Scientist: The starting design is a 70-residue minibinder against the head-to-tail stopper from Stormageddonvirus.

Target: MYIRSCKGHRPPSLTEEIPMNDMMHRPEVSFPLRAIGKGEYEGTKVINGTKVVMNADKSMWAENTWSLHVWTVKADEDGYERYTLIHKSTEWSLKDCRMQAKMIATYEI

Starting binder: MKTREIRLRFQIYIKDNKNPSKARGTVLSLSVFTVRTIFGFDDVIEIDFKQQDPSSDDYPDFAVIVRAAA

Predicted structure:
């Protein structure tokens, strides 16, 4: 299947071609994580029409250990919200959770 | 991979509950913990939850369905 240089580009005639890697210039998507408790951080944002929730949680046992969970959220017809886990990782710090959240919001959703 | 459904119920005390996302975050964490620790399912796939009585500000009550793989 052809991607259609359908990325809508006309190749420049002079010095460049429009390569597949133009997706590397994706606009940055911020995903702020705010404290909801001691060592508990959460953000909620709609990205590309999808509601996304991310949670960063500090380990109570191990130093320099945080968990990041990324959920997509859909309401169903019975009044339930469905949280689907699309990413789970262990990070060294809250700063790293924040970086990872931004990367996921930018490139993986 | 085989999946299982686990149905849970949580009632969580939140003092001065002005932030409903705190209750939701707590329920998500407890659901993952319970499923892994008590039921032995390591891979959570989905969590469906619904607050049963939204007028109960101090004791939100959640029905939860967790789908996980062993």
């Amino acid at each position: 299947m052809y991607i259609r240089s359908c990325k809508g580009h006309r190749p420049p005639s002079l010095t460049e071609e429009i390569p597949m890697n133009d997706m590397m210039h994706r606009p940055e998507v911020s995903f702020p994580l705010r404290a909801i408790g001691k060592g508990e951080y959460e953000g909620t944002k709609v990205i590309n029409g999808t509601k996304v929730v991310m949670n960063a949680d500090k380990s109570m046992w191990a130093e320099n250990t945080w968990s990041l969970h990324v959920w997509t959220v859909k309401a169903d017809e019975d009044g339930y919200e469905r949280y689907t886990l699309i990413h789970k990782s262990t990070e060294w710090s809250l700063k790293d959770c924040r970086m990872q959240a931004k990367m996921i919001a930018t490139y993986e959703i | 991979m085989k999946t299982r459904e686990i149905r849970l119920r949580f009632q969580i005390y939140i003092k001065d509950n002005k932030n409903p996302s705190k209750a939701r975050g707590t329920v998500l964490s407890l659901s993952v913990f319970t499923v892994r620790t008590i039921f032995g399912f390591d891979d959570v796939i989905e969590i469906d939850f619904k607050q049963q009585d939204p007028s109960s500000d101090d004791y939100p009550d959640f029905a939860v369905i967790v789908r996980a793989a062993a």

How does it sit?

Colleague: Its second strand pairs with a target strand, with backbone hydrogen bonds from binder Ile45, Ile47 and Phe49 to target Leu85, Tyr83 and Glu81. Its helix lies alongside, where Arg24 forms a salt bridge with target Glu42. Binder Leu28, Val32, Val44 and Ile47 cover the target's Trp71. All structures and outcomes here are computed predictions, untested by experiment.

Scientist: What happens with Ser21Met and Glu46Leu in the binder?

Colleague: Predicted affinity decreases sharply, and the mutant has no reliable placement. Ser21 only grazed the target, while Glu46 lay against target Thr84 and made a salt bridge with Arg82. Leucine cannot pair with that charge, but either replacement could be responsible. The start remains the running best.

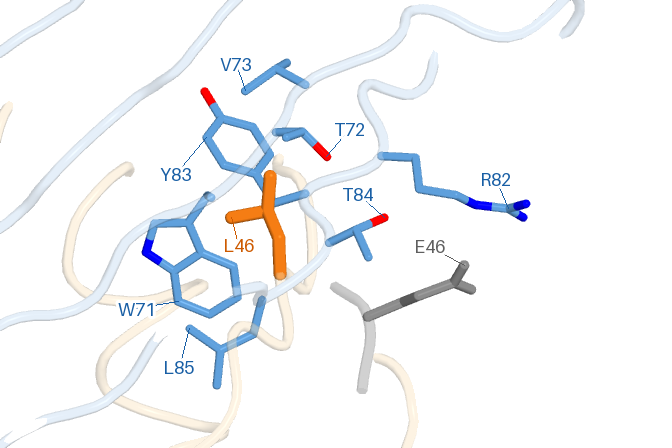
Glu46Leu near target Arg82 and Thr84, overlaid on the earlier pose, with the old side chain gray, the new one orange and target residues blue. In every panel, a dashed line is a polar contact in that particular model; the discussion ignores those that don't recur across predictions.

Scientist: And Val27Met with Ser29Lys?

Colleague: The modelled interaction gets much stronger. In the helix, Ser29 hardly reached target Asp57, whereas the long, positive lysine forms salt bridges with both Asp57 and Glu40. Binder Phe49 also settles against target Glu81. Position 27 has no steady target contact before or after, so lysine is the likelier cause, though it is not tested alone. This becomes the running best.

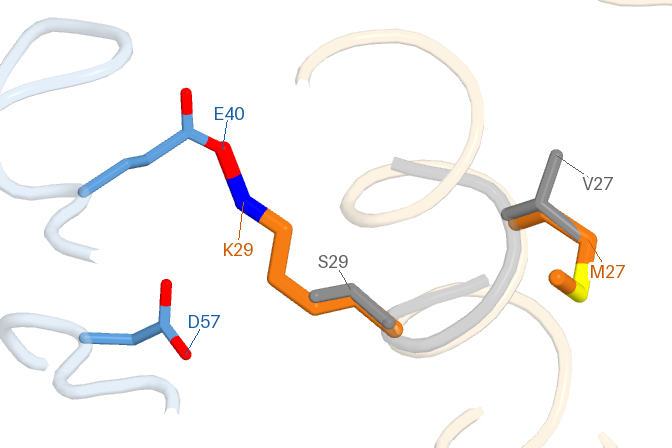
Ser29Lys and Val27Met, with target Glu40 and Asp57.

Scientist: Building on that, what about Arg24Tyr and Leu28Val?

Colleague: Computed binding goes down steeply, with no dependable pose. Tyrosine cannot keep Arg24's salt bridge to target Glu42, and the shorter valine may not fill Leu28's place against target Trp71 and Tyr83. Neither replacement is kept.

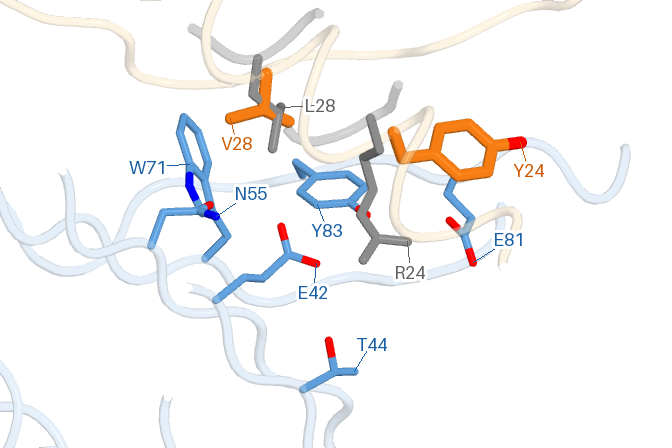
Leu28Val and Arg24Tyr, with target Glu42, Trp71 and Tyr83.

Scientist: How does Gly25Phe with Asp42Arg fare?

Colleague: It is expected to be a far weaker binder, and its position is uncertain. Gly25 just brushed target Glu42, so a large ring may crowd that side of the helix. The binder's loop residue Asp42 made a backbone hydrogen bond to target Lys88, and arginine might be repelled by that lysine. The running best stands.

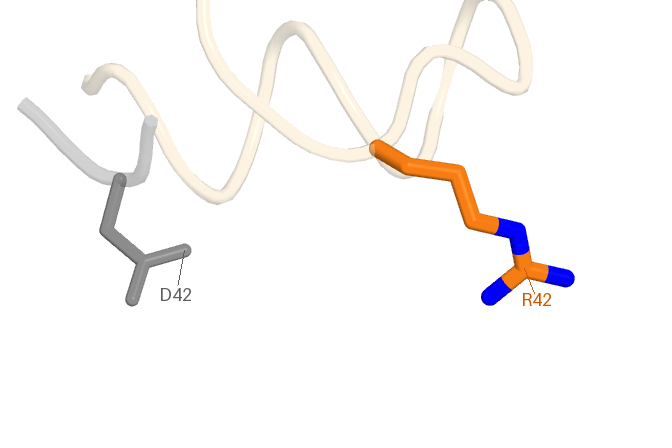
Asp42Arg overlaid on the earlier pose, with no target residue near enough to draw.

Scientist: Suppose the second strand takes Glu46Asp, Phe49Met and Lys50Glu.

Colleague: The modelled interaction gets much weaker, and no clear complex emerges. Aspartate shortens the reach toward target Arg82, and methionine removes the ring that rested on target Glu81 and Tyr83. Lys50 hydrogen-bonded to the backbone of target Asp78, in an acidic stretch that may repel glutamate. All three are dropped.

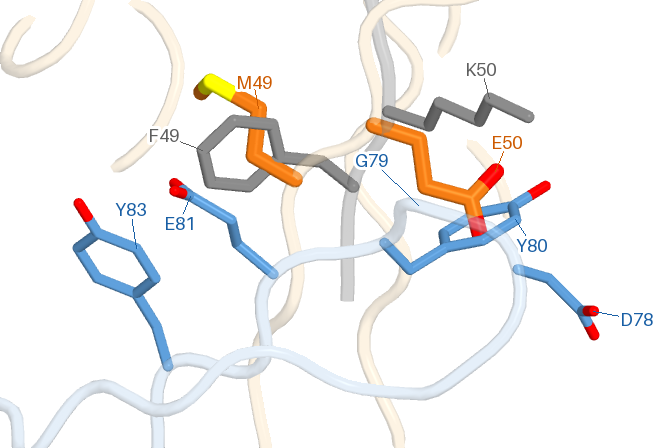
Phe49Met and Lys50Glu overlaid on the earlier pose, with target Asp78, Tyr80 and Tyr83.

Scientist: What do Ser21Glu, Gly25Ala and Ile47Phe do?

Colleague: Predicted affinity decreases greatly, leaving no trustworthy pose, so they are set aside. In the running best, Ser21 hydrogen-bonds to target Glu42, and glutamate would bring like charges together. Alanine adds a methyl group near that same residue, while phenylalanine may be too bulky for Ile47's place against target Trp71.

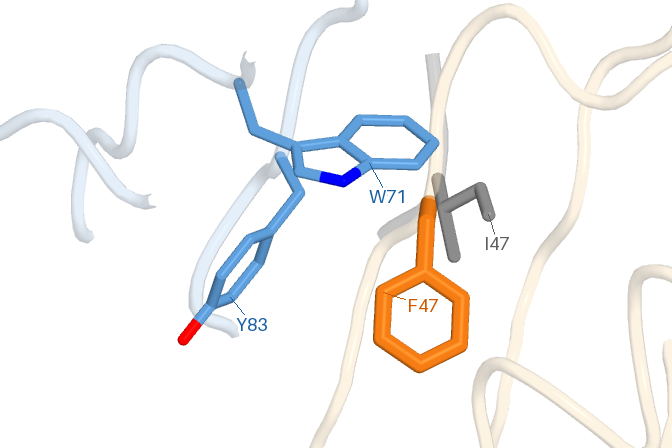
Ile47Phe, with target Trp71 and Tyr83.

Scientist: And Ser21Pro together with Arg24Glu?

Colleague: Computed binding goes far down, and the mutant cannot be placed with confidence. Both residues engaged target Glu42. Proline lacks serine's hydroxyl and may disturb the helix, while glutamate turns arginine's attraction into likely repulsion. The running best is unchanged.

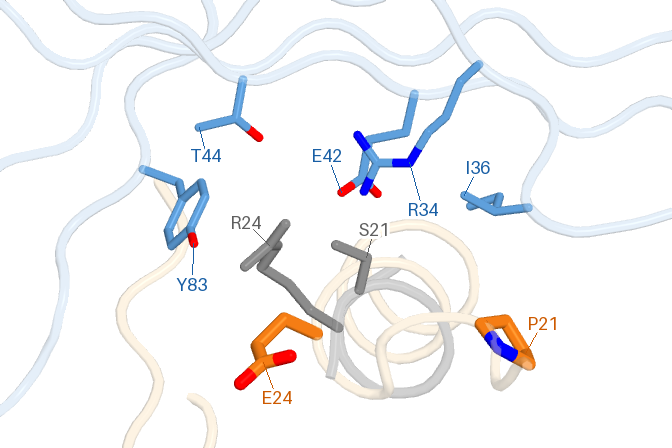
Arg24Glu and Ser21Pro, with target Ile36, Glu42 and Tyr83.

Scientist: What comes of Asp48Tyr and Lys50Met?

Colleague: A much weaker binder is expected, without a settled pose. Asp48 formed a salt bridge with target Arg82, despite lying near the target's negative Asp76. Tyrosine gives up that pairing. Methionine might mimic Lys50's contact with target Gly79 and Tyr80, but it has no amino group to offer the Asp78 backbone. Neither carries forward.

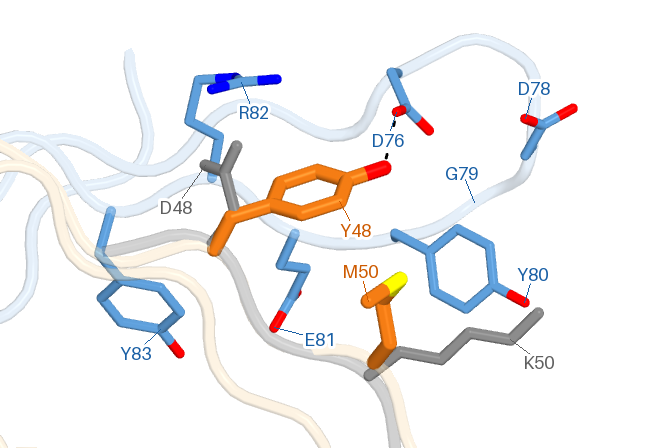
Asp48Tyr and Lys50Met, with target Asp76, Asp78, Tyr80 and Arg82.

Scientist: How about Glu46Ala, Ile47Leu and Asp48Glu?

Colleague: The modelled interaction gets far weaker, and the arrangement is unresolved. Alanine removes a salt bridge to target Arg82, leucine moves the branch point of the side chain facing target Trp71, and glutamate lengthens the acid beside Arg82. Two of these are chemically mild, so shape may matter here, but their effects cannot be separated. The running best holds.

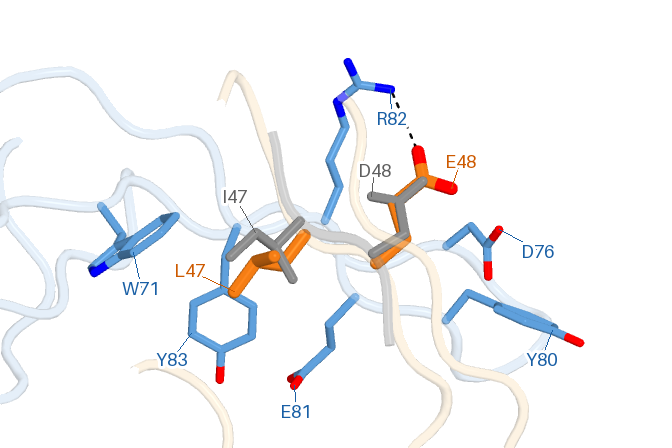
Ile47Leu and Asp48Glu, with target Trp71, Asp76 and Arg82.

Scientist: What about Glu46Ser with Phe49Gln?

Colleague: Predicted affinity increases. Gln49 keeps the backbone bond to target Glu81 and the contact with Tyr83, and it adds a hydrogen bond to Glu81 that phenylalanine's ring could not make. Ser46 still touches target Arg82 without a salt bridge, so that bridge is evidently dispensable and cannot by itself explain the earlier losses.

The helix contacts shift too. Binder Ser21 and Arg24 lose their hydrogen bonds to target Glu42 and Tyr83, respectively. Arg24 now hydrogen-bonds to target Thr44 and touches Val53, close to the positive Lys51. Both replacements enter the running best.

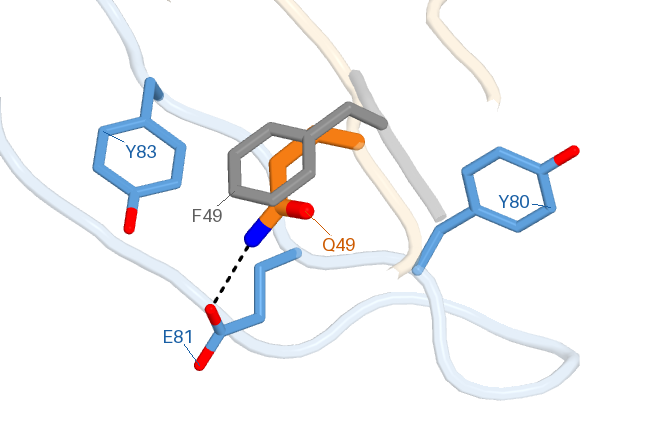
Phe49Gln, with target Tyr80, Glu81 and Tyr83.

Scientist: From there, Leu28Phe and Ser46Gly?

Colleague: Computed binding goes down heavily, and no convincing pose remains. Leu28 fitted against target Trp71 and Tyr83, where a rigid ring may be too large. Glycine removes the side chain touching target Arg82 and could loosen the binder's strand. Both are discarded.

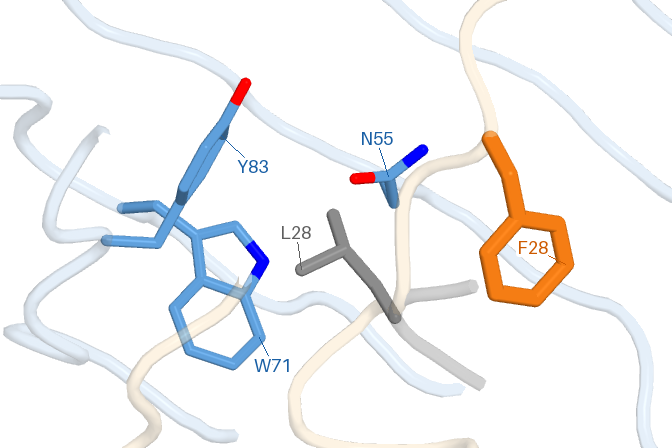
Leu28Phe overlaid on the earlier pose, with target Asn55, Trp71 and Tyr83.

Scientist: What is the effect of Lys29Ile and Ile47Ser?

Colleague: This mutant is expected to be a much weaker binder, with its placement in doubt. Isoleucine cannot make Lys29's salt bridges to target Glu40 and Asp57, and small, polar serine would cover less of target Trp71 than Ile47 did. Either loss could matter, and the running best stays.

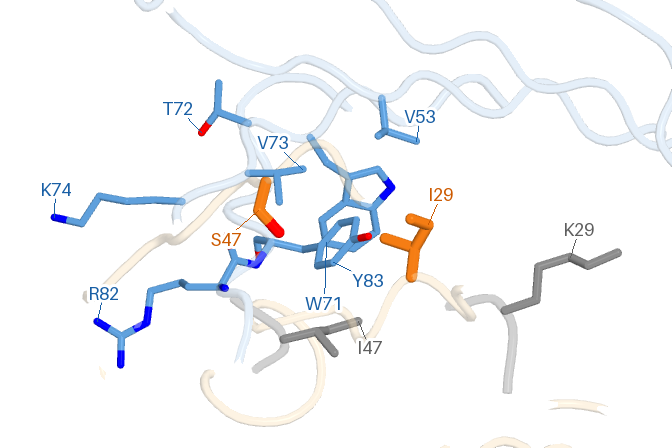
Lys29Ile and Ile47Ser overlaid on the earlier pose, with target residues including Trp71 and Tyr83.

Scientist: And Ile6Pro with Ser21Lys?

Colleague: Predicted affinity decreases steeply, with no firm pose, so neither is retained. Ile6 had no steady target contact, but proline in the binder's first strand could damage the fold. Ser21 only skimmed target Ile36 and Glu42. Lysine might complement that acid or be too long for the space, and the contacts do not settle which.

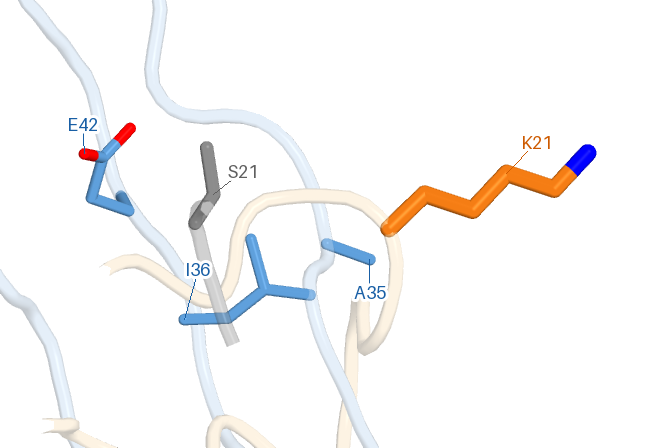
Ser21Lys overlaid on the earlier pose, with target Ala35, Ile36 and Glu42.

Scientist: How do Lys29Tyr and Ile45Met turn out?

Colleague: The modelled interaction gets a great deal weaker, and the docking is unreliable. Tyrosine removes the positive charge facing target Glu40 and Asp57. Ile45 bonded to target Leu85 through its backbone, which methionine could also do, although branched isoleucine generally favors strands more. The running best keeps its place.

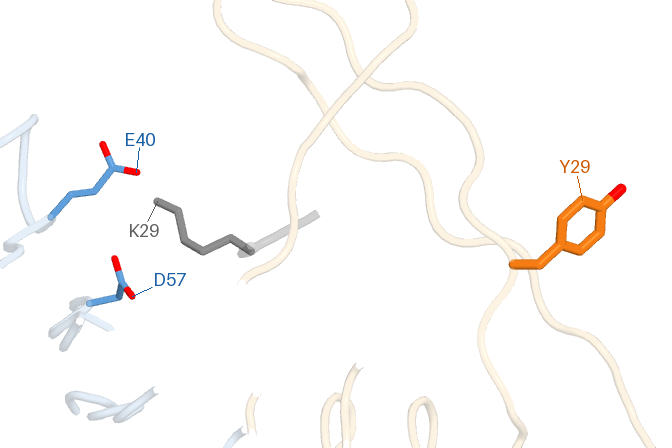
Lys29Tyr overlaid on the earlier pose, with target Glu40 and Asp57.

Scientist: Consider Val44Ile, Ile45Asp and Asp48Val.

Colleague: Computed binding goes down sharply, and no pose is well supported. Isoleucine enlarges the loop residue touching target Trp71. Aspartate is a poor strand former and may unsettle the pairing with target Leu85, while valine forfeits Asp48's salt bridge to target Arg82. None is adopted.

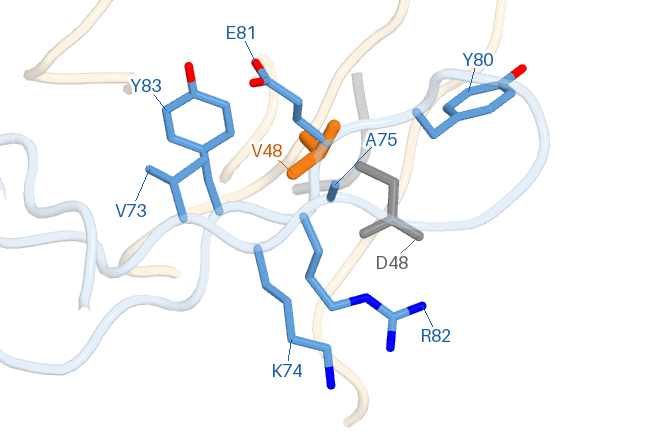
Asp48Val overlaid on the earlier pose, with target Tyr80, Glu81 and Arg82.

Scientist: What if the helix takes Arg24Thr, Gly25Ser and Val32Met?

Colleague: That is expected to be a stronger binder. Thr24 stays against target Tyr83, giving up arginine's links to Glu42, Thr44 and Val53 but also its likely repulsion from Lys51. Ser25 hydrogen-bonds to target Asn55, which glycine hardly reached. The longer Met32 keeps target Trp71 and extends to His69.

Binder Ser21 also regains its hydrogen bond to target Glu42, Asn19 meets target Ile36, and binder Arg36 no longer sits near the like charge of target Lys88. The three replacements share the credit and join the running best. Arg24's salt bridge, then, is not essential.

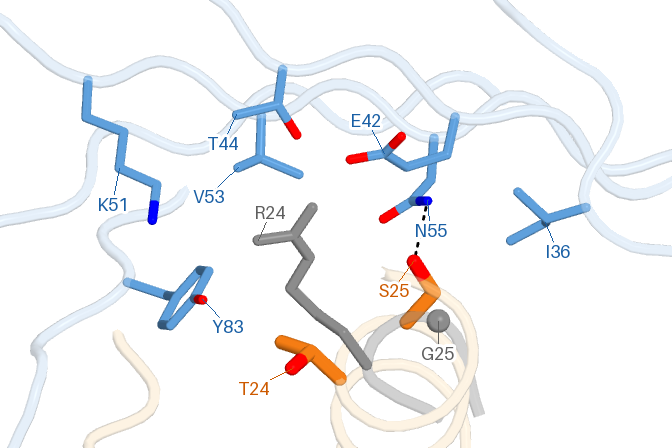
Arg24Thr and Gly25Ser, with target Glu42, Lys51, Asn55 and Tyr83.

Scientist: And Asp48Ser, Gln49Arg and Ser55Gly?

Colleague: Predicted affinity decreases by a wide margin. Ser48 only grazes target Glu81 and Arg82, with the salt bridge gone. Arg49 keeps the backbone bond to target Glu81 but loses glutamine's additional hydrogen bond and its contact with Tyr83. Loop position 55 has no steady target contact either way.

Binder Met27 gains contact with target Tyr83, and Gln51 a backbone bond to target Gly79. However, binder Asn19, Val44 and Ser46 lose their hold on target Ile36, Trp71 and Arg82, respectively. These replacements are not kept.

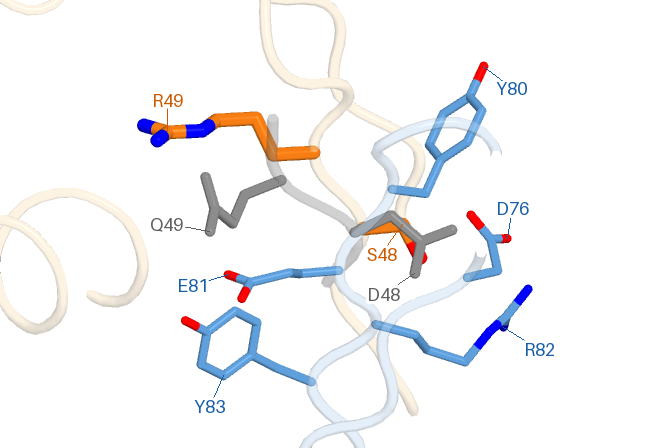
Gln49Arg and Asp48Ser, with target Glu81, Arg82 and Tyr83.

Scientist: Which design is best overall?

Colleague: The one carrying Arg24Thr, Gly25Ser, Val27Met, Ser29Lys, Val32Met, Glu46Ser and Phe49Gln. It is expected to be a far stronger binder than the start, and its interface is modelled with confidence.

Final binder: MKTREIRLRFQIYIKDNKNPSKATSTMLKLSMFTVRTIFGFDDVISIDQKQQDPSSDDYPDFAVIVRAAA

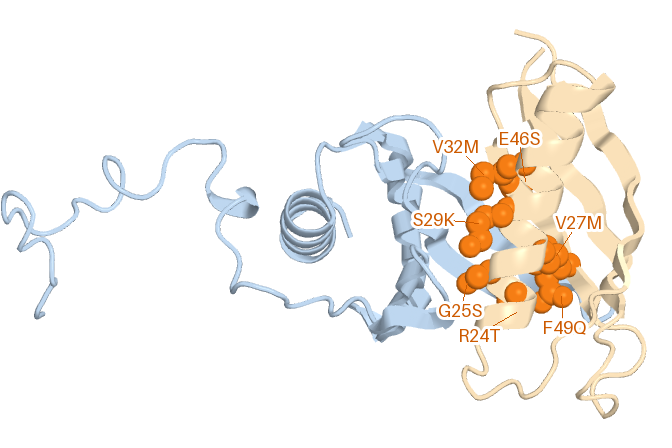
The whole final complex, with the target pale blue, the binder pale orange and side chains that differ from the start as orange spheres.

Scientist: So what does this target want from a binder?

Colleague: The predictions favor a strand paired through binder positions 45, 47 and 49, beside a hydrophobic patch of Leu28, Met32, Val44 and Ile47 over target Trp71. Around that core, they favor matched charges: Lys29 for target Glu40 and Asp57, Lys22 for target Glu40, and Asp48 for target Arg82. Binder Gln49 hydrogen-bonds to target Glu81, and Lys50 to the backbone of target Asp78. Small hydroxyl-bearing side chains suit binder positions 21, 24, 25 and 46.

They disfavor reshaping Leu28 or Ile47, replacing Lys29, Asp48 or Lys50, putting bulk or acids near target Glu42, and introducing proline into the helix or strands. Every mutant combines replacements, so each of these single-position preferences remains an inference.